# Reading side-chain changes in a minibinder for the anti-sigma F factor antagonist

The starting design was a helical minibinder of 91 residues, and it had no well-defined position on its target. That target was the anti-sigma F factor antagonist from Eubacteriales, or possibly one domain of it.

Target sequence: MNLEKKIERLTLFLRLDGELDMHTSDLVRQAIDIEIEKRGIRTVILNLQNVQFIDSSGLGVILGRYKKLLSLGGKLKITNVPPNVYKIMELSGLPKIINFYDDETHAYEEGRRA

Starting binder sequence: MKIFKKIEKEIKKIKSVEEGKESLKILKKLFKQLKKLFKSQTAKELVENTGEYIFNKLKKAKNKEELERTKHKLEDLLEMLEEFLEKERNQ

Folding the sequences together gives this model.
Amino acid sequence: MNLEKKIERLTLFLRLDGELDMHTSDLVRQAIDIEIEKRGIRTVILNLQNVQFIDSSGLGVILGRYKKLLSLGGKLKITNVPPNVYKIMELSGLPKIINFYDDETHAYEEGRRA
Amino acid sequence: MKIFKKIEKEIKKIKSVEEGKESLKILKKLFKQLKKLFKSQTAKELVENTGEYIFNKLKKAKNKEELERTKHKLEDLLEMLEEFLEKERNQ
Repeated sequence: MNLEKKIERLTLFLRLDGELDMHTSDLVRQAIDIEIEKRGIRTVILNLQNVQFIDSSGLGVILGRYKKLLSLGGKLKITNVPPNVYKIMELSGLPKIINFYDDETHAYEEGRRA
Repeated sequence: MKIFKKIEKEIKKIKSVEEGKESLKILKKLFKQLKKLFKSQTAKELVENTGEYIFNKLKKAKNKEELERTKHKLEDLLEMLEEFLEKERNQ
């Protein structure tokens, strides 16, 4: 799994490439937690465009980071979800909890009107 | 449920990519049967589409380690599907 980070105005854009499972979930957790700790990041935009598969461990790390950010007054937003990944997430109920957007621009712009 | 036990038994028979070809045919038939048990169209599509993804990875596994990791992905999917089916039946 490859991770691409971009930070803009205290928003972390995290772009995943590969499979999000028990072998890779800690990489995602650590990538987010480091930016929370070192830079005070409170908004994370998680881009799943290049994710081919997600399992229960991957769902758990996403939910866990959502809850952590929420507890800090922040938010986790999800973008560019491939159809097969979205179906797994929908089965787990994740879209009822976390906001999904078509792309990073829509996710980024929504928070700027407040 | 008996269908999930049949699928688990068939997954365990896969010891190599070559030996797994007959089991893949059986697994595809079992997944078609499993699909019919769900009420949710989303669950039906998940069974079909994600199942095909995993089956293709089983066929393309280059070594025993990749094969076993892919079998574990299939087993995890079955566990999630079994839990969801139990919820549907209790509605």

All structures and binding outcomes described here were computed by structure prediction, and none was measured. Each mutant was built from and compared with the best design so far, called the parent sequence. Changes were always made in the binder.

## 1. N49→Q, K73→M and M80→E

The triple mutant's affinity for the target was estimated to be lower than that of the parent sequence. It lengthened an amide side chain in helix 3, while helix 4 lost a positive charge and gained a negative one. Neither binder settled into a reliable pose, so contacts could not account for the decline.

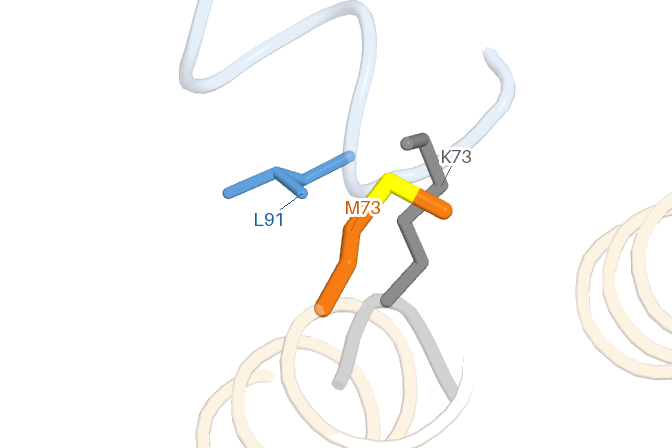
K73→M near target L91, with the old binder laid onto the new pose; in close-ups the old side chain is gray, the new one orange and target residues blue. Throughout, dashed lines are the polar contacts of just the one model drawn; the discussion ignores those that don't recur across predictions.

## 2. E45→R

With E45→R, interaction with the target was predicted to be disfavoured. The change turned a negative side chain in helix 3 into a longer, positive one. The charge reversal may have mattered, but the binder's placement was too uncertain, before and after, to identify a partner.

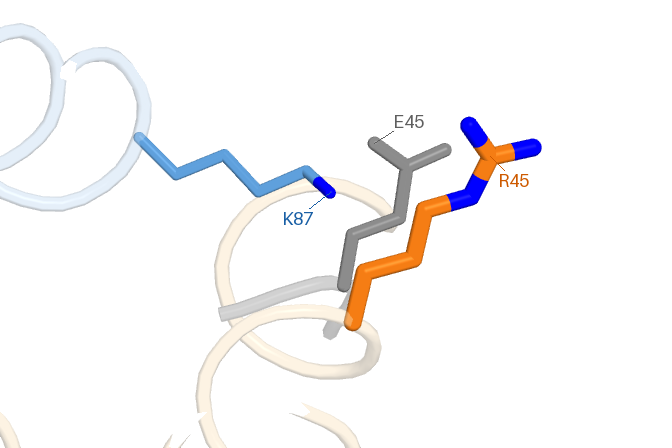
E45→R, shown with target K87.

## 3. L46→R

The computed effect of L46→R on binding was negative. Leucine offers a greasy surface, whereas arginine carries a charge that is costly to bury. That could have hurt at this helix 3 position, although neither sequence gave a trustworthy complex in which to check it.

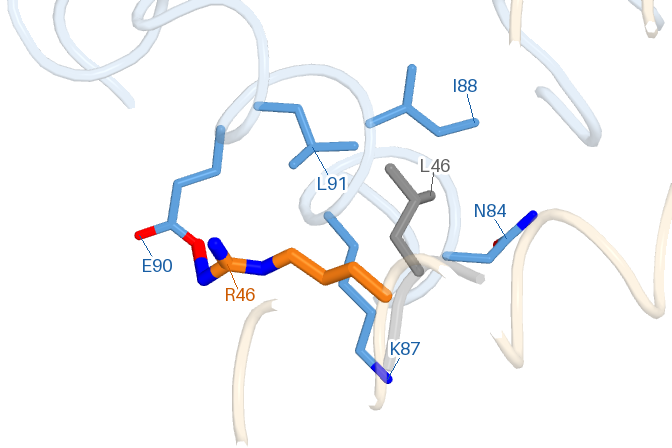
L46→R, shown with target N84, K87, I88, E90 and L91.

## 4. K57→Y, D76→A and M80→L

Following K57→Y, D76→A and M80→L, predicted binding was reduced. The mutant lost a charge from each of helices 3 and 4 and exchanged a flexible methionine for a branched leucine. Its position remained unresolved, and the three changes could not be judged separately.

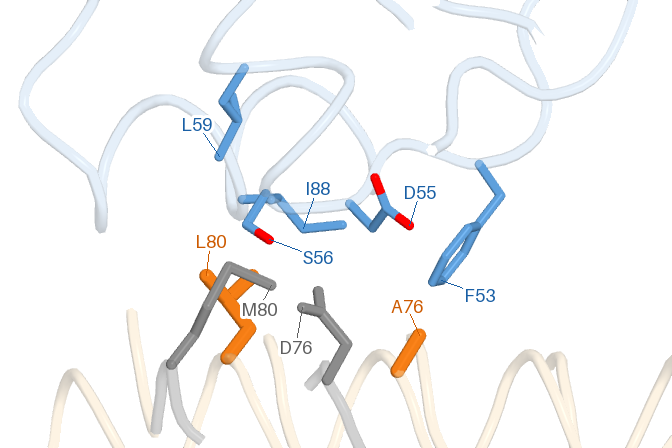
M80→L and D76→A, shown with target F53, D55, S56, L59 and I88.

## 5. F84→S

The modelled complex suggested that F84→S left binding about where it was in the parent sequence. The small, polar serine in helix 4 lay against target L91, whereas the phenylalanine had had no dependable placement. A visible contact brought no clear advantage, and the change was not kept.

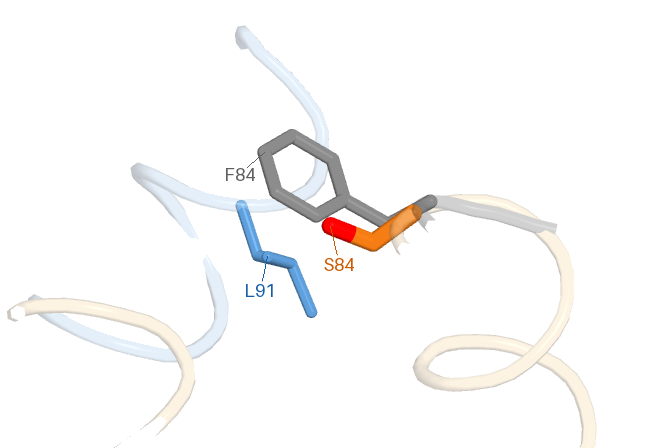
F84→S, shown with target L91.

## 6. Y53→W and L81→I

The predicted effect of Y53→W with L81→I was weaker binding. Tryptophan enlarged an aromatic side chain in helix 3, and isoleucine brought branching closer to the backbone of helix 4, which helices tend to accommodate less well. With both poses uncertain, contacts offered no explanation.

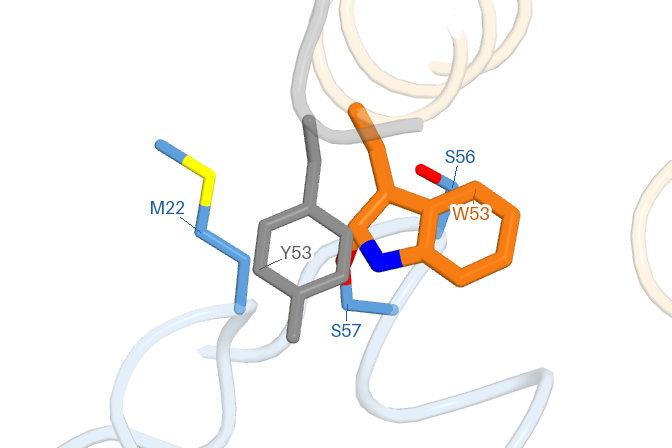
Y53→W near target M22, S56 and S57, with the old binder laid onto the new pose.

## 7. A43→R, L46→M and T50→A

The affinity of the A43→R, L46→M and T50→A mutant was estimated to be below that of the parent sequence. Together these reshaped one face of helix 3, adding a bulky charge, loosening a hydrophobic side chain and removing a hydroxyl. No convincing pose emerged, and the starting design remained the parent sequence.

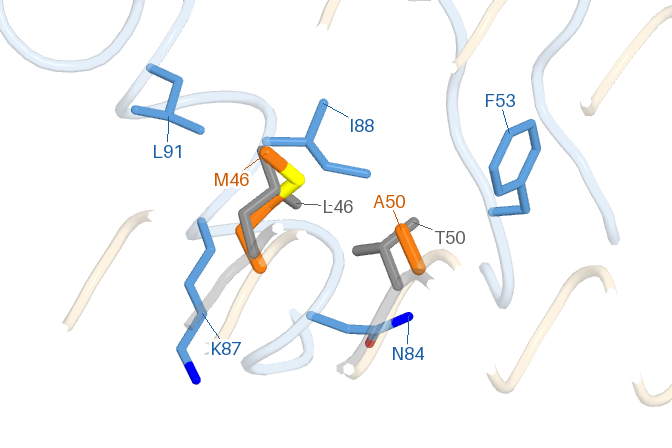
L46→M and T50→A, shown with target F53, N84, K87, I88 and L91.

## 8. K28→R

Under K28→R, interaction with the target was predicted to be favoured, and this mutant became the parent sequence. The binder now took up a defined pose, with helices 3 and 4 meeting the target. Yet R28, in helix 2, made no lasting contact with it. The exchange preserved the positive charge, and any benefit was presumably indirect, perhaps through the binder's own fold.

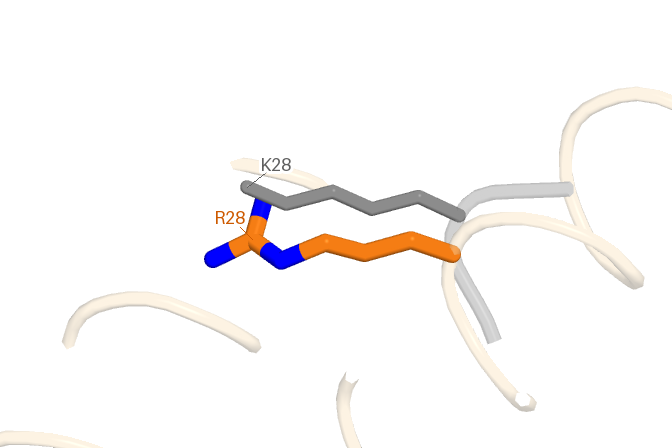
K28→R, with no target residue close enough to be drawn.

## 9. A43→L and R69→Y

The computed effect of A43→L with R69→Y was strongly negative. In the parent sequence, A43 of helix 3 grazed target L91, and R69 of helix 4 rested against target H23. The mutant lost its defined pose. Leucine may have crowded one end of the interface, or removing arginine's charge may have weakened the other, but the pair could not be separated.

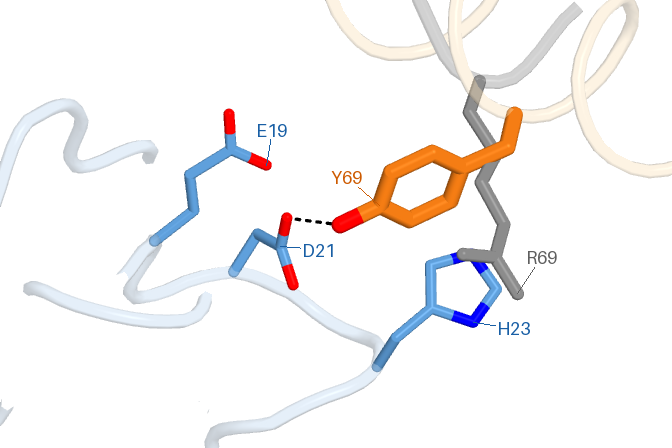
R69→Y, shown with target E19, D21 and H23.

## 10. H72→S

Following H72→S, predicted binding was greatly reduced. H72, in helix 4, had no persistent contact with the target, yet replacing its ring with a small hydroxyl side chain left the binder without a reliable position. The contacts did not explain this, a reminder that residues without an obvious partner are not necessarily free to change.

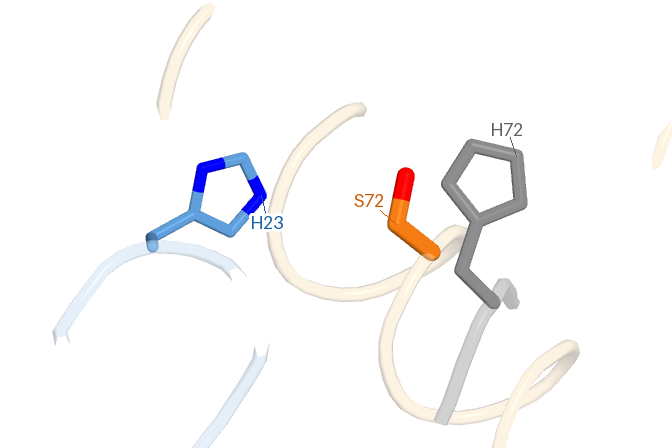
H72→S, shown with target H23.

## 11. I54→L

The modelled complex suggested that I54→L made little difference to binding. Both side chains reached from helix 3 to the ring of target F53, so similar hydrophobic bulk appeared to suffice despite different branching. Elsewhere, binder K73 came against target D21, while binder L46 lost touch with target L91. The parent sequence kept its isoleucine.

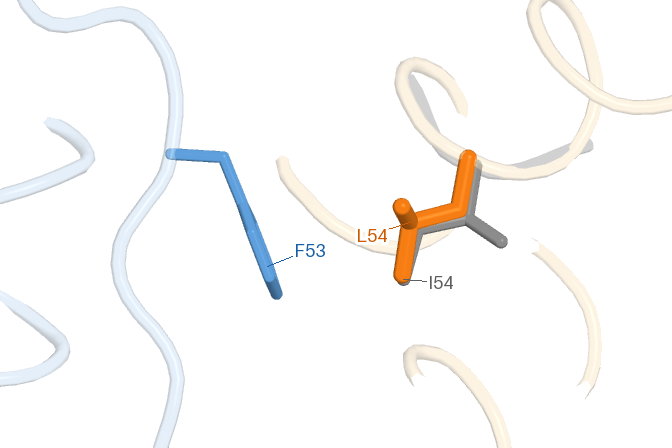
I54→L, shown with target F53.

## 12. A43→G

The expected effect of A43→G was much weaker binding. Alanine had only brushed target L91, but with glycine the pose became uncertain. So slight a contact hardly explained the loss. Glycine also makes a helix more flexible, which this particular parent sequence may have been unable to absorb.

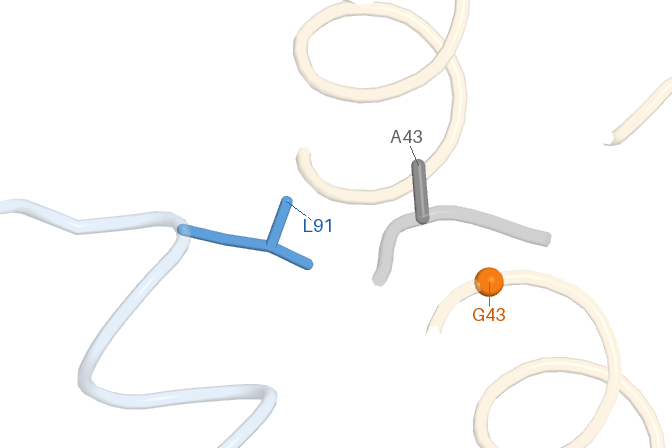
A43→G, shown with target L91.

## 13. L77→F

The L77→F mutant's affinity was estimated to be far higher than that of the parent sequence, and the change was carried forward. Neither side chain at this helix 4 position held a consistent contact with the target. The differences appeared in helix 3, where binder N49 gained a hydrogen bond and close contact with target N84. Binder T42 gave up a hydrogen bond to target E90 and settled against target L91, which binder L46 no longer touched. The larger ring may have adjusted the fit between the helices and so reseated the binding face.

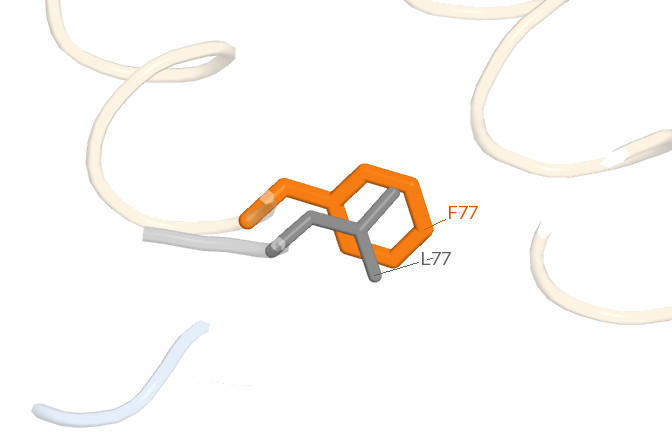
L77→F, with no target residue close enough to be drawn.

## 14. N49→G and T50→M

With N49→G and T50→M, interaction with the target was predicted to be favoured, and both changes entered the parent sequence. In helix 3, G49 only skimmed target N84, to which asparagine had been hydrogen-bonded. Threonine had touched target F53, and the longer methionine reached both F53 and N84. Plausibly, glycine made room while methionine spread across the surface, though neither was tested alone.

Binder K73 also gained contact with target E19. Meanwhile, binder Y53, M80 and F84 drew away from target F53, S56 and S92, respectively, so the predicted improvement came despite several lost contacts.

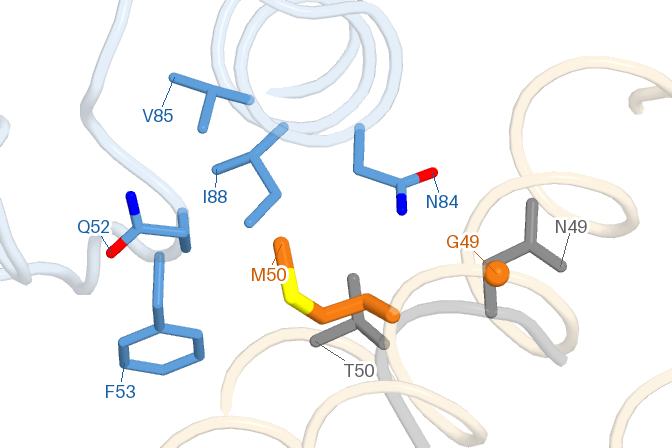
T50→M and N49→G, shown with target Q52, F53, N84, V85 and I88.

## 15. E45→V

The computed effect of E45→V was strongly negative. Both glutamate and valine lay against target K87, so contact alone did not distinguish them. Although no salt bridge was seen, a negative charge near that lysine may have helped, which would also fit the earlier decline with E45→R. Valine's poor suitability for helices could have added to the cost.

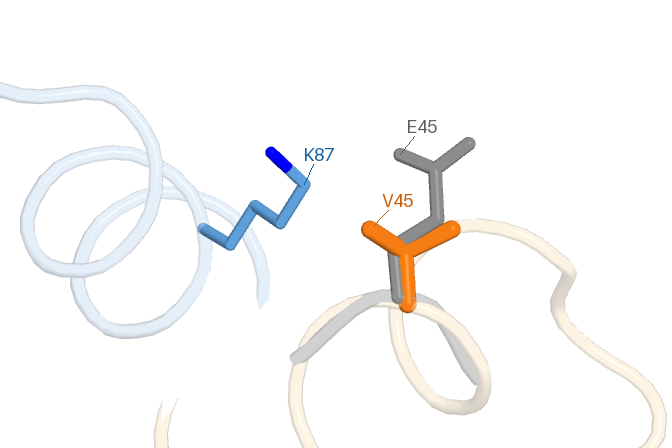
E45→V, shown with target K87.

## 16. T42→I, H72→S and K73→N

Following T42→I, H72→S and K73→N, predicted binding fell sharply, and the pose was no longer dependable. Binder T42 had leaned on target K87 and L91. Binder K73 had touched target E19 and F53 and formed salt bridges with E19 and D21. Losing those bridges was one possible cause, but H72→S had already been damaging alone in an earlier parent sequence, although H72 still had no stable partner.

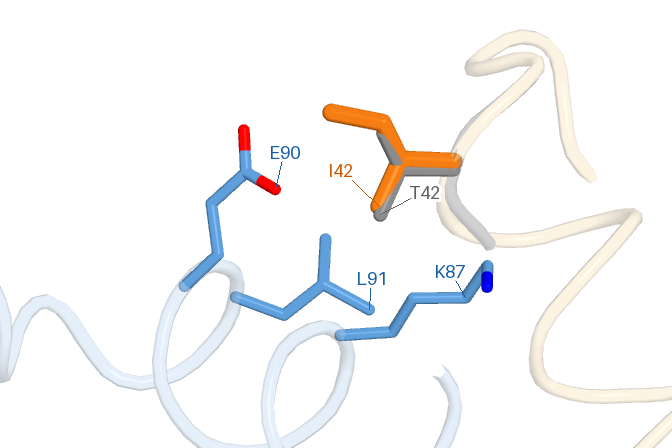
T42→I near target K87, E90 and L91, with the mutant laid onto the earlier design's pose.

## 17. T42→I, K73→N and D76→S

The modelled complex suggested that T42→I, K73→N and D76→S together tightened binding, and this mutant became the parent sequence. I42 kept threonine's contacts with target K87 and L91 while offering a more hydrophobic surface. N73 stayed against target F53 and hydrogen-bonded to E19 in place of lysine's salt bridges. Binder R69 now formed salt bridges with target E19 and D21, and binder Y53 returned to target F53.

In helix 4, D76 had placed a negative charge close to the equally negative target D55. S76 instead nestled against D55 and hydrogen-bonded to it, plausibly turning repulsion into attraction. This mutant differed from the previous one only in keeping H72 and gaining S76, so those two positions together separated the outcomes. No single change could be credited.

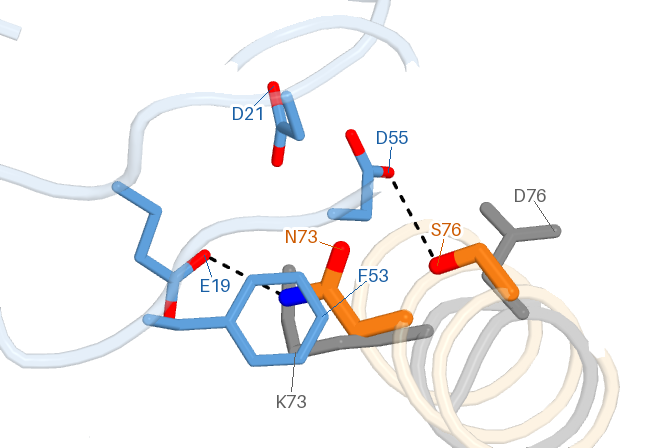
K73→N and D76→S, shown with target E19, D21, F53 and D55.

## 18. A43→G

The predicted effect of A43→G in this parent sequence was that binding became neither stronger nor weaker, and alanine was retained. Both residues made only glancing contact with target L91. The same change had been very costly in mutant 12, which suggested that the remodelled interface could now tolerate a more flexible helix 3.

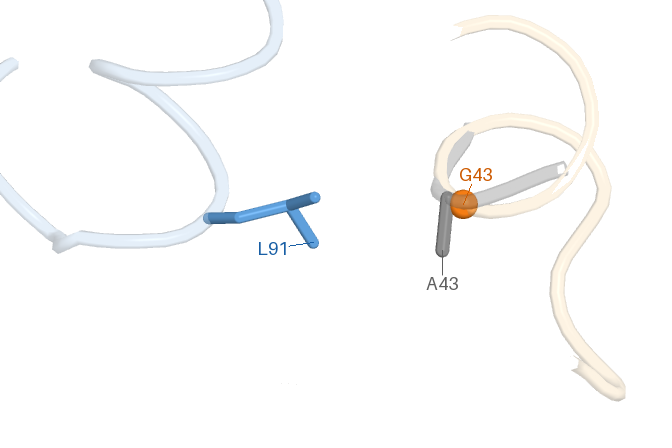
A43→G, shown with target L91.

## The final design and what the target wanted

The best design overall was mutant 17, carrying K28→R, T42→I, N49→G, T50→M, K73→N, D76→S and L77→F. It had a confidently modelled interface and was predicted to bind far better than the starting design.

Final binder sequence: MKIFKKIEKEIKKIKSVEEGKESLKILRKLFKQLKKLFKSQIAKELVEGMGEYIFNKLKKAKNKEELERTKHNLESFLEMLEEFLEKERNQ

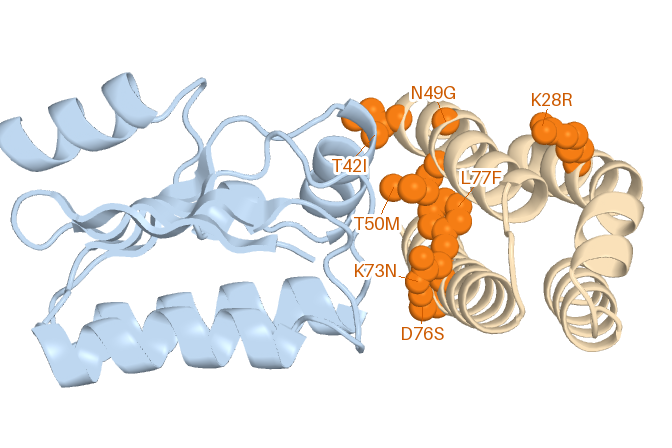
The whole final complex, with the target pale blue, the binder pale orange and side chains that differ from the start as orange spheres.

The predictions favoured hydrophobic side chains from helices 3 and 4 over target F53, I88 and L91. Binder M50, Y53, I54 and F77 gathered around target F53, with leucine serving about as well at position 54. Binder L46, F77 and M80 covered target I88, so F77 had by then joined the interface directly. Binder I42 and F84 met target L91, although the need for a ring at position 84 was not established.

Around this centre, the models favoured polar partners matched to the target's charges. Binder R69 formed salt bridges with target E19 and D21, while binder K57 added another to E19, and binder Y53 and N73 hydrogen-bonded to it. The favoured design also placed a neutral hydroxyl, S76, beside target D55 and an acid, E45, beside target K87. Binder G49 let the backbone hydrogen-bond to target N84.

The predictions argued against replacing binder E45 with valine or arginine, putting arginine at position 46, or shrinking H72, which finally rested on target M22, to serine. More tentatively, they discouraged an acid facing target D55. Alanine was the safer choice at position 43, where the predicted cost of glycine depended on the rest of the binder.